Designing an antibody against ribosomal protein bS16

Our target is bS16, a protein of the small subunit of the bacterial ribosome. The site is a mostly helical surface toward its C-terminus, where hydrophobic side chains lie among charged ones.

The target sequence is: MVTIRLTRKGMKKAPMYRVVVADSRARRDGRFIENVGVYNPKDPKAIGTLKKDRIDYWISKGAKPSDAVRTLINRVAKAS

We start from this antibody Fv: VH: QVQLVQSGAELKKPGSSVKVSCKASGYDLDYLGINWVKQAPGQGLEWIGRIFPEDGDTHYNQDFKDKATLTVDKSTNTAYMELSSLRSEDTAVYYCARGGLTSIGDWGQGTLVTVSS VL: DIQMTQSPSTLSASVGDRVTITCKASENINKYLSWYQQKPGKAPKLLIYGASILQTGVPSRFSGSGSGTDFTLTISSLQPDDFATYYCGQTYKSPSTFGQGTKVEVK

Here is the predicted structure of the unmutated complex.
Amino acid sequence: MVTIRLTRKGMKKAPMYRVVVADSRARRDGRFIENVGVYNPKDPKAIGTLKKDRIDYWISKGAKPSDAVRTLINRVAKAS
Amino acid sequence: QVQLVQSGAELKKPGSSVKVSCKASGYDLDYLGINWVKQAPGQGLEWIGRIFPEDGDTHYNQDFKDKATLTVDKSTNTAYMELSSLRSEDTAVYYCARGGLTSIGDWGQGTLVTVSS
Amino acid sequence: DIQMTQSPSTLSASVGDRVTITCKASENINKYLSWYQQKPGKAPKLLIYGASILQTGVPSRFSGSGSGTDFTLTISSLQPDDFATYYCGQTYKSPSTFGQGTKVEVK
Repeated sequence: MVTIRLTRKGMKKAPMYRVVVADSRARRDGRFIENVGVYNPKDPKAIGTLKKDRIDYWISKGAKPSDAVRTLINRVAKAS
Repeated sequence: QVQLVQSGAELKKPGSSVKVSCKASGYDLDYLGINWVKQAPGQGLEWIGRIFPEDGDTHYNQDFKDKATLTVDKSTNTAYMELSSLRSEDTAVYYCARGGLTSIGDWGQGTLVTVSS
Repeated sequence: DIQMTQSPSTLSASVGDRVTITCKASENINKYLSWYQQKPGKAPKLLIYGASILQTGVPSRFSGSGSGTDFTLTISSLQPDDFATYYCGQTYKSPSTFGQGTKVEVK
């Protein structure tokens, strides 16, 4: 099953996340299929770095967002 | 497979109200919004608004904010649109449609609402 | 509100023709433009999103291009199934808005 989830990329006191498409059996910080954005929880403006068309594409192919990604996607959708 | 199935056609008198349902299957209502679109006879498409089922948040086209009320029942996976104080210009086919980040995607089959004296 | 203007309003064509429909936004909408096909008595069907990305199941004779304010839908070789009304729509800014439609009809 293909999922869309967060992986950590930032420092301990400055966390940053990649938003990635991955196989659900892959380790959280392991291989992924595609990077579809960056999320900085301390900077709401970082929401604008999502690759919206790539996220829409993968959802159309049956990818399942994690709970955290679902909340993020909904927040981005509301900003438009 | 995503399906949006809407309630049947309605014949209403002026001044009454109507509630149109939109039941989703194969679609997780907890992400992205459900859009509602009006198409009057022989006319184009007009966006009414959208509701985000995760938290019930709504966004309305200003032209419809006093006409339409959008709700969702997550336990039945069903979105609703209520139209109040119906008038003849409210006669139209009303669609629900799944939202995306860049598009309005899968559409229900439409519900004809006819307002006639 | 962002106005979407399609041209032409009506287009007469024969099977096999190359068909081009244009859509102009009153302000920059980046690439947040979709194309829809609608046949009488049916719901609109999403053909293209993100200006140029084909929706799953849409034949490859359909293509979209453009960004900013000027967008084009092209049907490379019109088929009998393609006689319909086409709409563009933007999801860049609320309220979402649609073009007035282009009817593609038999010549």

Numbering runs sequentially along each chain. Antibody residues carry the label VH or VL, and unlabelled residues belong to the target. Every structure and every effect on binding we discuss is predicted by computation, not measured.

At the start, VH Leu101 in CDR-H3 nestles among Lys52, Ile55, Ile73, Val76 and Ala77, while its backbone and VH Thr102 hydrogen-bond to Asp56. CDR-H1 lies against Ile59, Arg70, Ile73 and Asn74. Acidic side chains in CDR-H2 pair with Arg70 and Lys78, and VL meets Lys52 and Asp53. We compare each candidate with the reference, the best design up to that point, beginning with this one.

First comes VH D30T, in CDR-H1, and this variant's engagement with the target is predicted to remain steady. Threonine gives up the aspartate's contact with Arg70 but keeps the backbone hydrogen bond to Asn74, suggesting that the side-chain contact adds little. The reference stays.

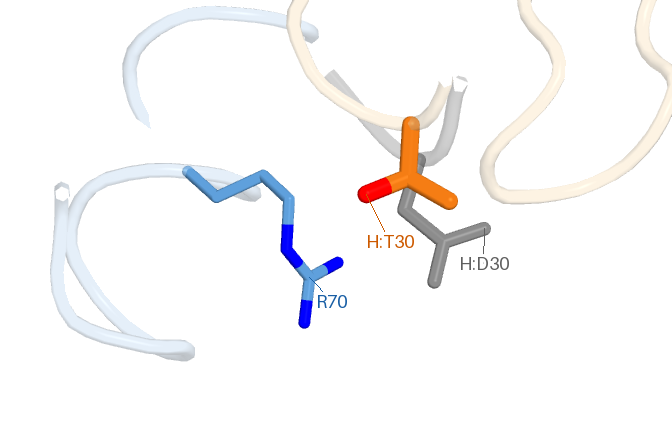
VH D30T is shown near Arg70, with the old side chain in gray, the new one in orange and the target's residues in blue. Dashes in these pictures mark polar contacts in a single prediction; the description keeps to bonds found in a majority of the models.

Next we combine VH Y31F, VH E54D and VL K93R, and the predicted direction of binding is upward. VH Phe31 lacks the tyrosine's hydroxyl and adds Pro65 and Ile73 to the existing contacts with Ile59 and Arg70, a plausible fit for a largely nonpolar patch. In CDR-H2, the shorter VH Asp54 keeps a hydrogen bond to Asn74, lets go of Thr71 and switches its salt bridge from Arg70 to Lys78. VH Asp28 now pairs with Arg70, and VH Asp57 loses its bridge to Lys78. VL Arg93 only grazes Ser80, as the lysine did. We cannot divide the credit, and all three replacements enter the reference.

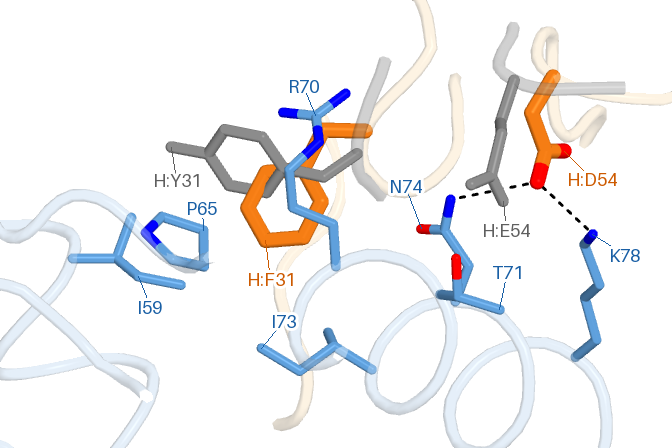
VH Y31F and VH E54D are shown with Ile59, Pro65, Arg70, Thr71, Ile73, Asn74 and Lys78.

Here is what VL R93Q does in the model: it leaves affinity about the same. Arginine and glutamine both merely brush Ser80, so the positive charge at this CDR-L3 position seems dispensable. We keep the arginine.

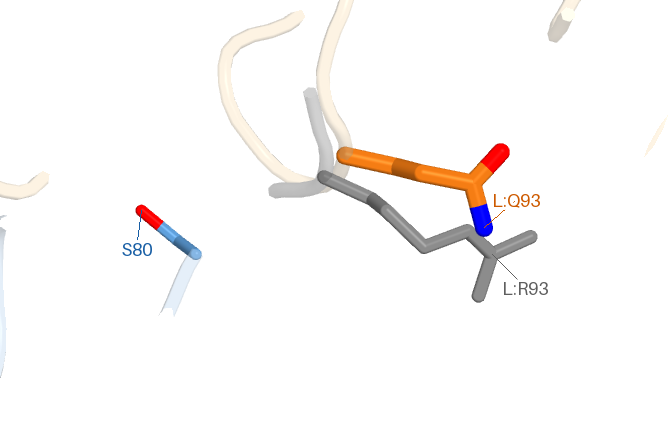
VL R93Q is shown beside Ser80.

Taken on its own, VL Y32W in CDR-L1 is predicted to be neutral for binding. The tyrosine rests on Lys52, whereas the larger tryptophan rests on Asp53. Elsewhere, VH Leu101 picks up Val76 and VL Ser94 loses a backbone hydrogen bond to Ser80. This looks like an even trade, and the reference is unchanged.

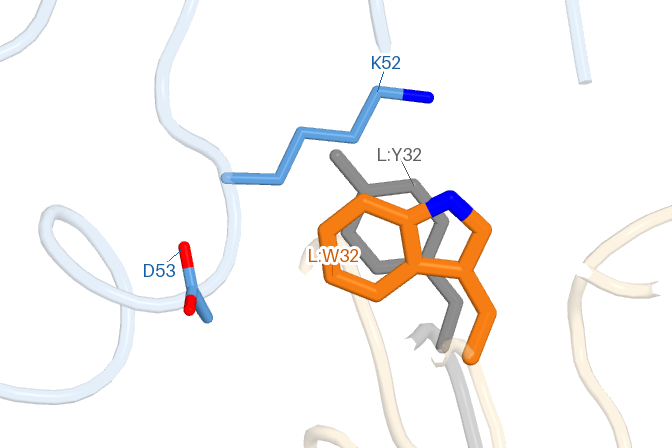
VL Y32W is shown with Lys52 and Asp53.

With VL G50D, in CDR-L2, predicted engagement with the target fades sharply. Glycine hardly reaches Asp53, but aspartate presses against it, bringing two negative charges together. Nearby, VL Tyr32 loses Lys52 and VH Thr102 loses Asp53. Repulsion is the likely cause, perhaps with crowding, and the glycine stays.

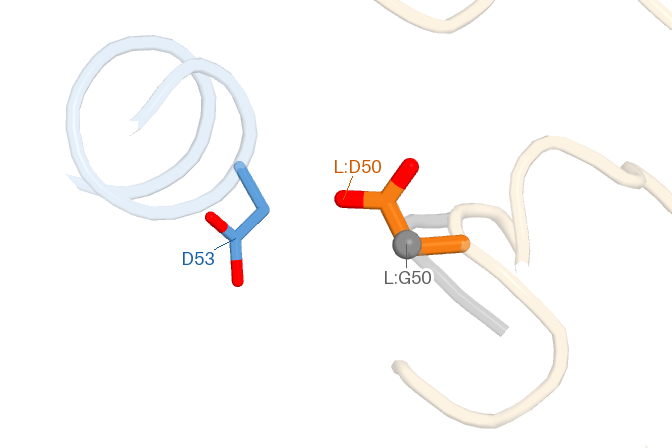
VL G50D is shown next to Asp53.

For VH L101F, in CDR-H3, computed binding moves downward. Phenylalanine keeps the leucine's contacts with Lys52, Ile55, Ile73 and Ala77 and its backbone bond to Asp56, and also packs against Asp56 and Val76. VL Ser94 loses a hydrogen bond to Ser80. The contacts do not readily explain the decline, though a rigid ring may fit this hollow less comfortably. Touching more of the target need not help, and we retain leucine.

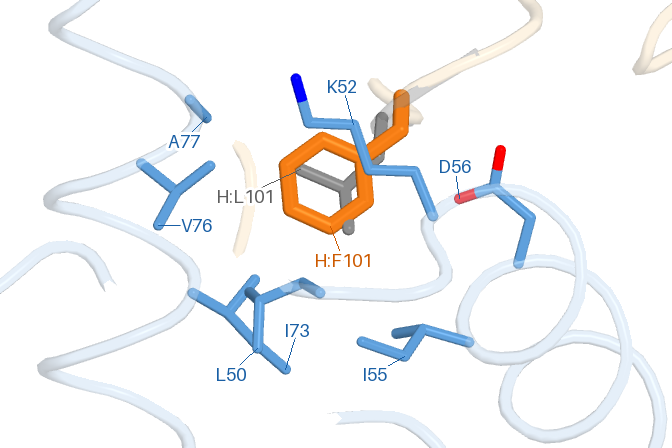
VH L101F is shown among Leu50, Lys52, Ile55, Asp56, Ile73, Val76 and Ala77.

Now consider VH D30H with VH D54Y: together they lower predicted affinity. VH His30 loses the backbone hydrogen bond to Asn74. VH Tyr54 leans on Asn74, but forms neither the aspartate's hydrogen bond to it nor the salt bridge to Lys78, although VH Asp57 regains its own bridge. Losing these polar links probably costs binding, but we cannot say which replacement matters more. Neither is kept.

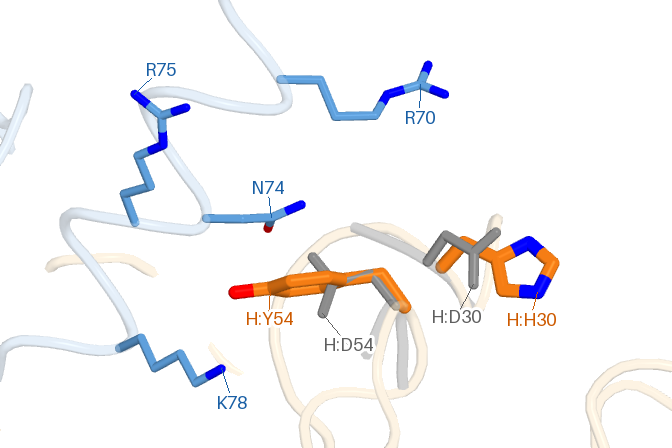
VH D30H and VH D54Y are shown with Arg70, Asn74, Arg75 and Lys78.

Taken as a pair, VH L32D and VH G100F are predicted to disfavor binding strongly. VH Asp32 preserves the backbone bond to Asn74 but abandons the leucine's packing on Ile73. VH Phe100 reaches Asp56 and Ile59, where glycine only skimmed Asp56. Meanwhile, VH Asp28 loses Arg70 and VH Asp30 loses its bond to Asn74. A charge beside hydrophobic Ile73 is a reasonable suspect, though the bulky ring may contribute. The reference stands.

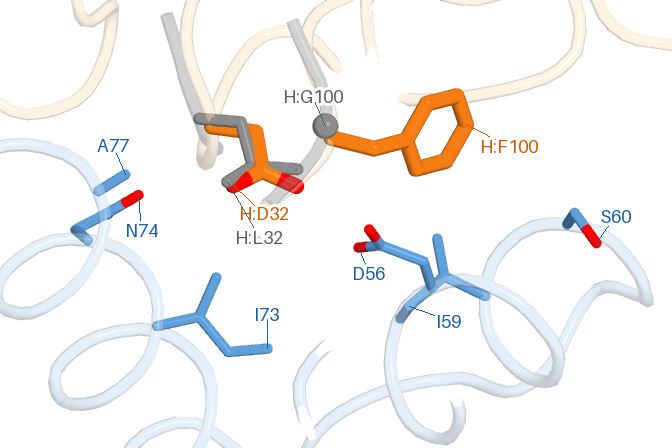
VH L32D and VH G100F are shown with Asp56, Ile59, Ser60, Ile73, Asn74 and Ala77.

The VH S103Y variant's engagement with the target is expected to intensify. Serine is scarcely in contact with Asp56, whereas tyrosine packs against it. The ring presumably covers more surface, while its hydroxyl suits polar surroundings. This single CDR-H3 replacement gives us a new reference.

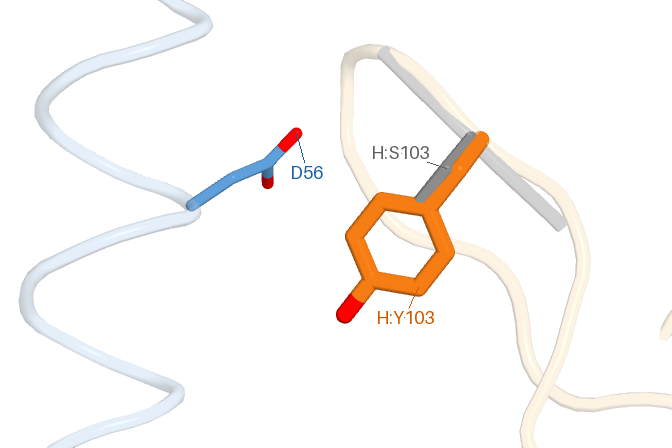
VH S103Y is shown beside Asp56.

The next candidate carries VH G100T, VH L101F and VL Y49R, and the direction for modelled binding is downward. VH Thr100 comes little closer to Asp56 than glycine does, and VH Phe101 repeats the contacts we saw earlier. In the framework, VL Tyr49 packs against Asp56 and Tyr57, while arginine only grazes them and Asp53. VH Thr102 and VL Ile53 also lose Asp53. The phenylalanine, already unfavorable alone, could account for the result, and the lost packing may add to it. We carry none of these forward.

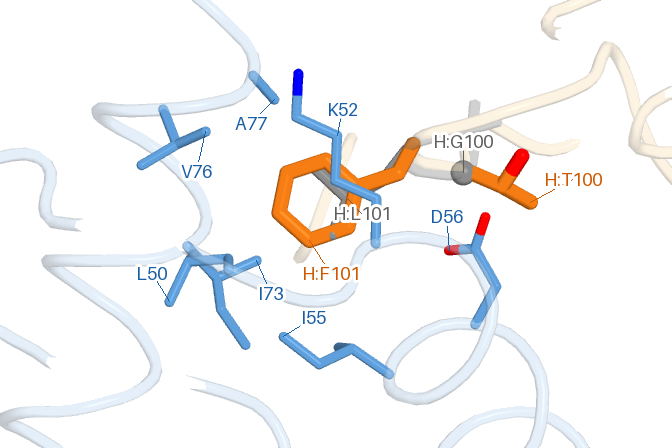
VH G100T and VH L101F are shown with Leu50, Lys52, Ile55, Asp56, Ile73, Val76 and Ala77.

Here is what VH F31L and VH G100L do together: they raise predicted affinity. VH Leu31 keeps the phenylalanine's contacts with Ile59, Pro65, Arg70 and Ile73, so that patch does not require a ring. VH Leu100 packs against Asp56 and Ile59, filling space that glycine left open. VH Arg50 recovers a hydrogen bond to the backbone of Ala77, while a few packing contacts elsewhere lapse. The filled space may help, but VH Phe100 reached the same residues in a much poorer candidate, so shape or the accompanying replacement must matter too. Both leucines join the reference.

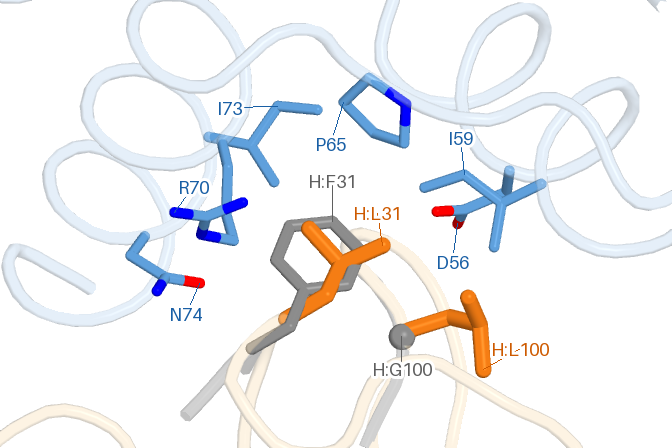
VH F31L and VH G100L are shown with Asp56, Ile59, Pro65, Arg70, Ile73 and Asn74.

By itself, VL T56A in CDR-L2 appears neutral for computed binding. Alanine cannot make the threonine's hydrogen bond to Lys61, but such a bond to a flexible lysine may be worth little when water can substitute. The threonine remains.

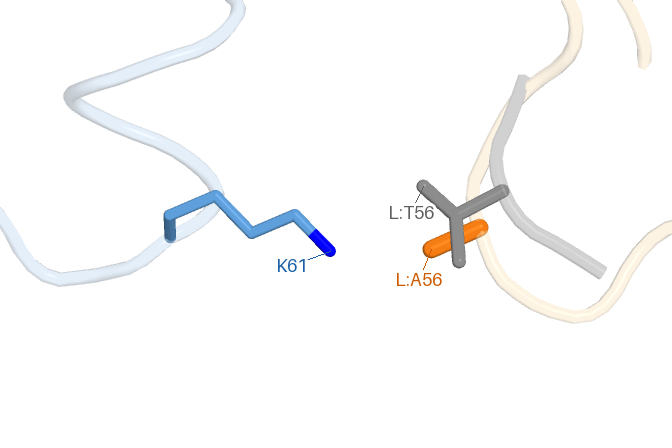
VL T56A is shown near Lys61.

With VH L31E, VH D54E and VH L100H, predicted engagement holds about level. VH Glu31 keeps Pro65 but exchanges the leucine's other packing for a salt bridge to Lys64. VH Glu54 turns from Asn74 and Lys78 to Arg70 and Thr71. VH His100 retains the packing on Asp56 and Ile59 and adds a hydrogen bond to Asp56. CDR-H1 rearranges its contacts, with VH Leu32 losing Ile73 and Asn74 and meeting Ile59. New polar links seem to offset the losses, and the reference does not change.

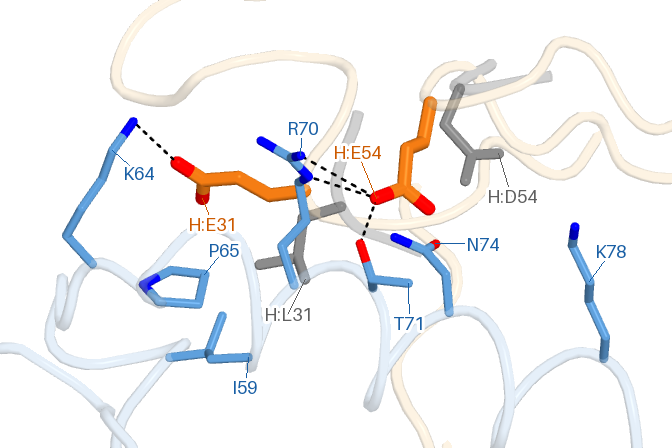
VH L31E and VH D54E are shown with Ile59, Lys64, Pro65, Arg70, Thr71, Asn74 and Lys78.

For VH F52W with VL Y49R, predicted binding heads downward. In CDR-H2, tryptophan adds Asn74 to the phenylalanine's contacts with Ala77 and Lys78. VL Arg49 finds no stable partner, whereas the tyrosine in this reference rests on Asp53. The links from VH Asp28 to Arg70, VH Leu31 to Ile73 and VH Arg50 to Ala77 disappear. The larger ring may nudge its neighbors, or the lost tyrosine may be responsible. We keep neither replacement.

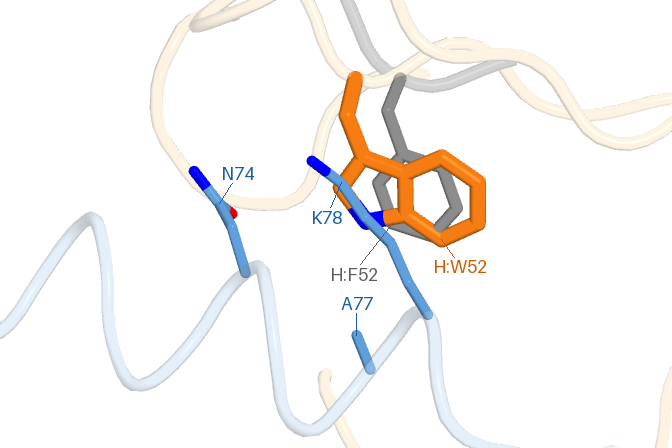
VH F52W is shown with Asn74, Ala77 and Lys78.

Here is what VH D57L does in CDR-H2: it leaves expected affinity essentially unchanged. The aspartate now has only a glancing contact with Lys78, and leucine packs against it. With VH Asp54 and VH Asp55 already pairing with that lysine, another acid seems unnecessary and the new packing seems to add little. The reference stays.

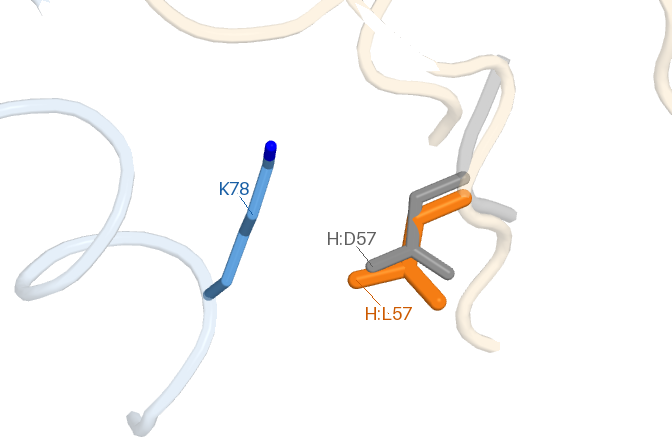
VH D57L is shown beside Lys78.

The best design overall is therefore the one that emerged from VH F31L and VH G100L. Relative to the start, it carries VH Y31L, VH E54D, VH G100L, VH S103Y and VL K93R. Its predicted binding is far better, and its interface is modelled with confidence.

Its sequence is: VH: QVQLVQSGAELKKPGSSVKVSCKASGYDLDLLGINWVKQAPGQGLEWIGRIFPDDGDTHYNQDFKDKATLTVDKSTNTAYMELSSLRSEDTAVYYCARGLLTYIGDWGQGTLVTVSS VL: DIQMTQSPSTLSASVGDRVTITCKASENINKYLSWYQQKPGKAPKLLIYGASILQTGVPSRFSGSGSGTDFTLTISSLQPDDFATYYCGQTYRSPSTFGQGTKVEVK

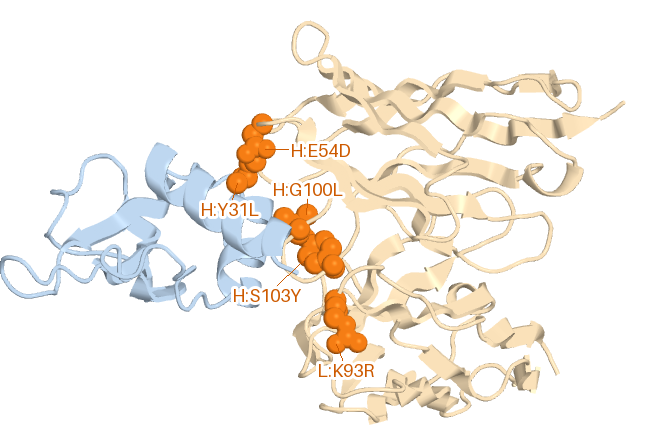
The final complex is shown with the target in pale blue, the antibody in pale orange and the side chains that differ from the start as orange spheres.

So what does this target want? The predictions favor leucine at VH 101, in the hollow around Ile55, Ile73 and Ala77, and leucines at VH 31, 32 and 100 over Ile59 and Ile73, although a more polar combination performs comparably. Around Asp56, they favor tyrosine at VH 103, alongside the hydrogen bonds from VH Leu101's backbone and VH Thr102. They also favor keeping hydrogen bonds to Asn74 and acidic partners for Arg70 and Lys78, supplied here by VH Asp28, VH Asp54 and VH Asp55. VH 57, VL 56 and VL 93 tolerate the replacements tried.

The predictions argue most clearly against an acid at VL 50, beside Asp53, and against phenylalanine at VH 101. With less certainty, because they occur only in combinations, they also discourage histidine at VH 30, aspartate at VH 32, tryptophan at VH 52, tyrosine at VH 54, phenylalanine at VH 100 and arginine in place of VL Tyr49.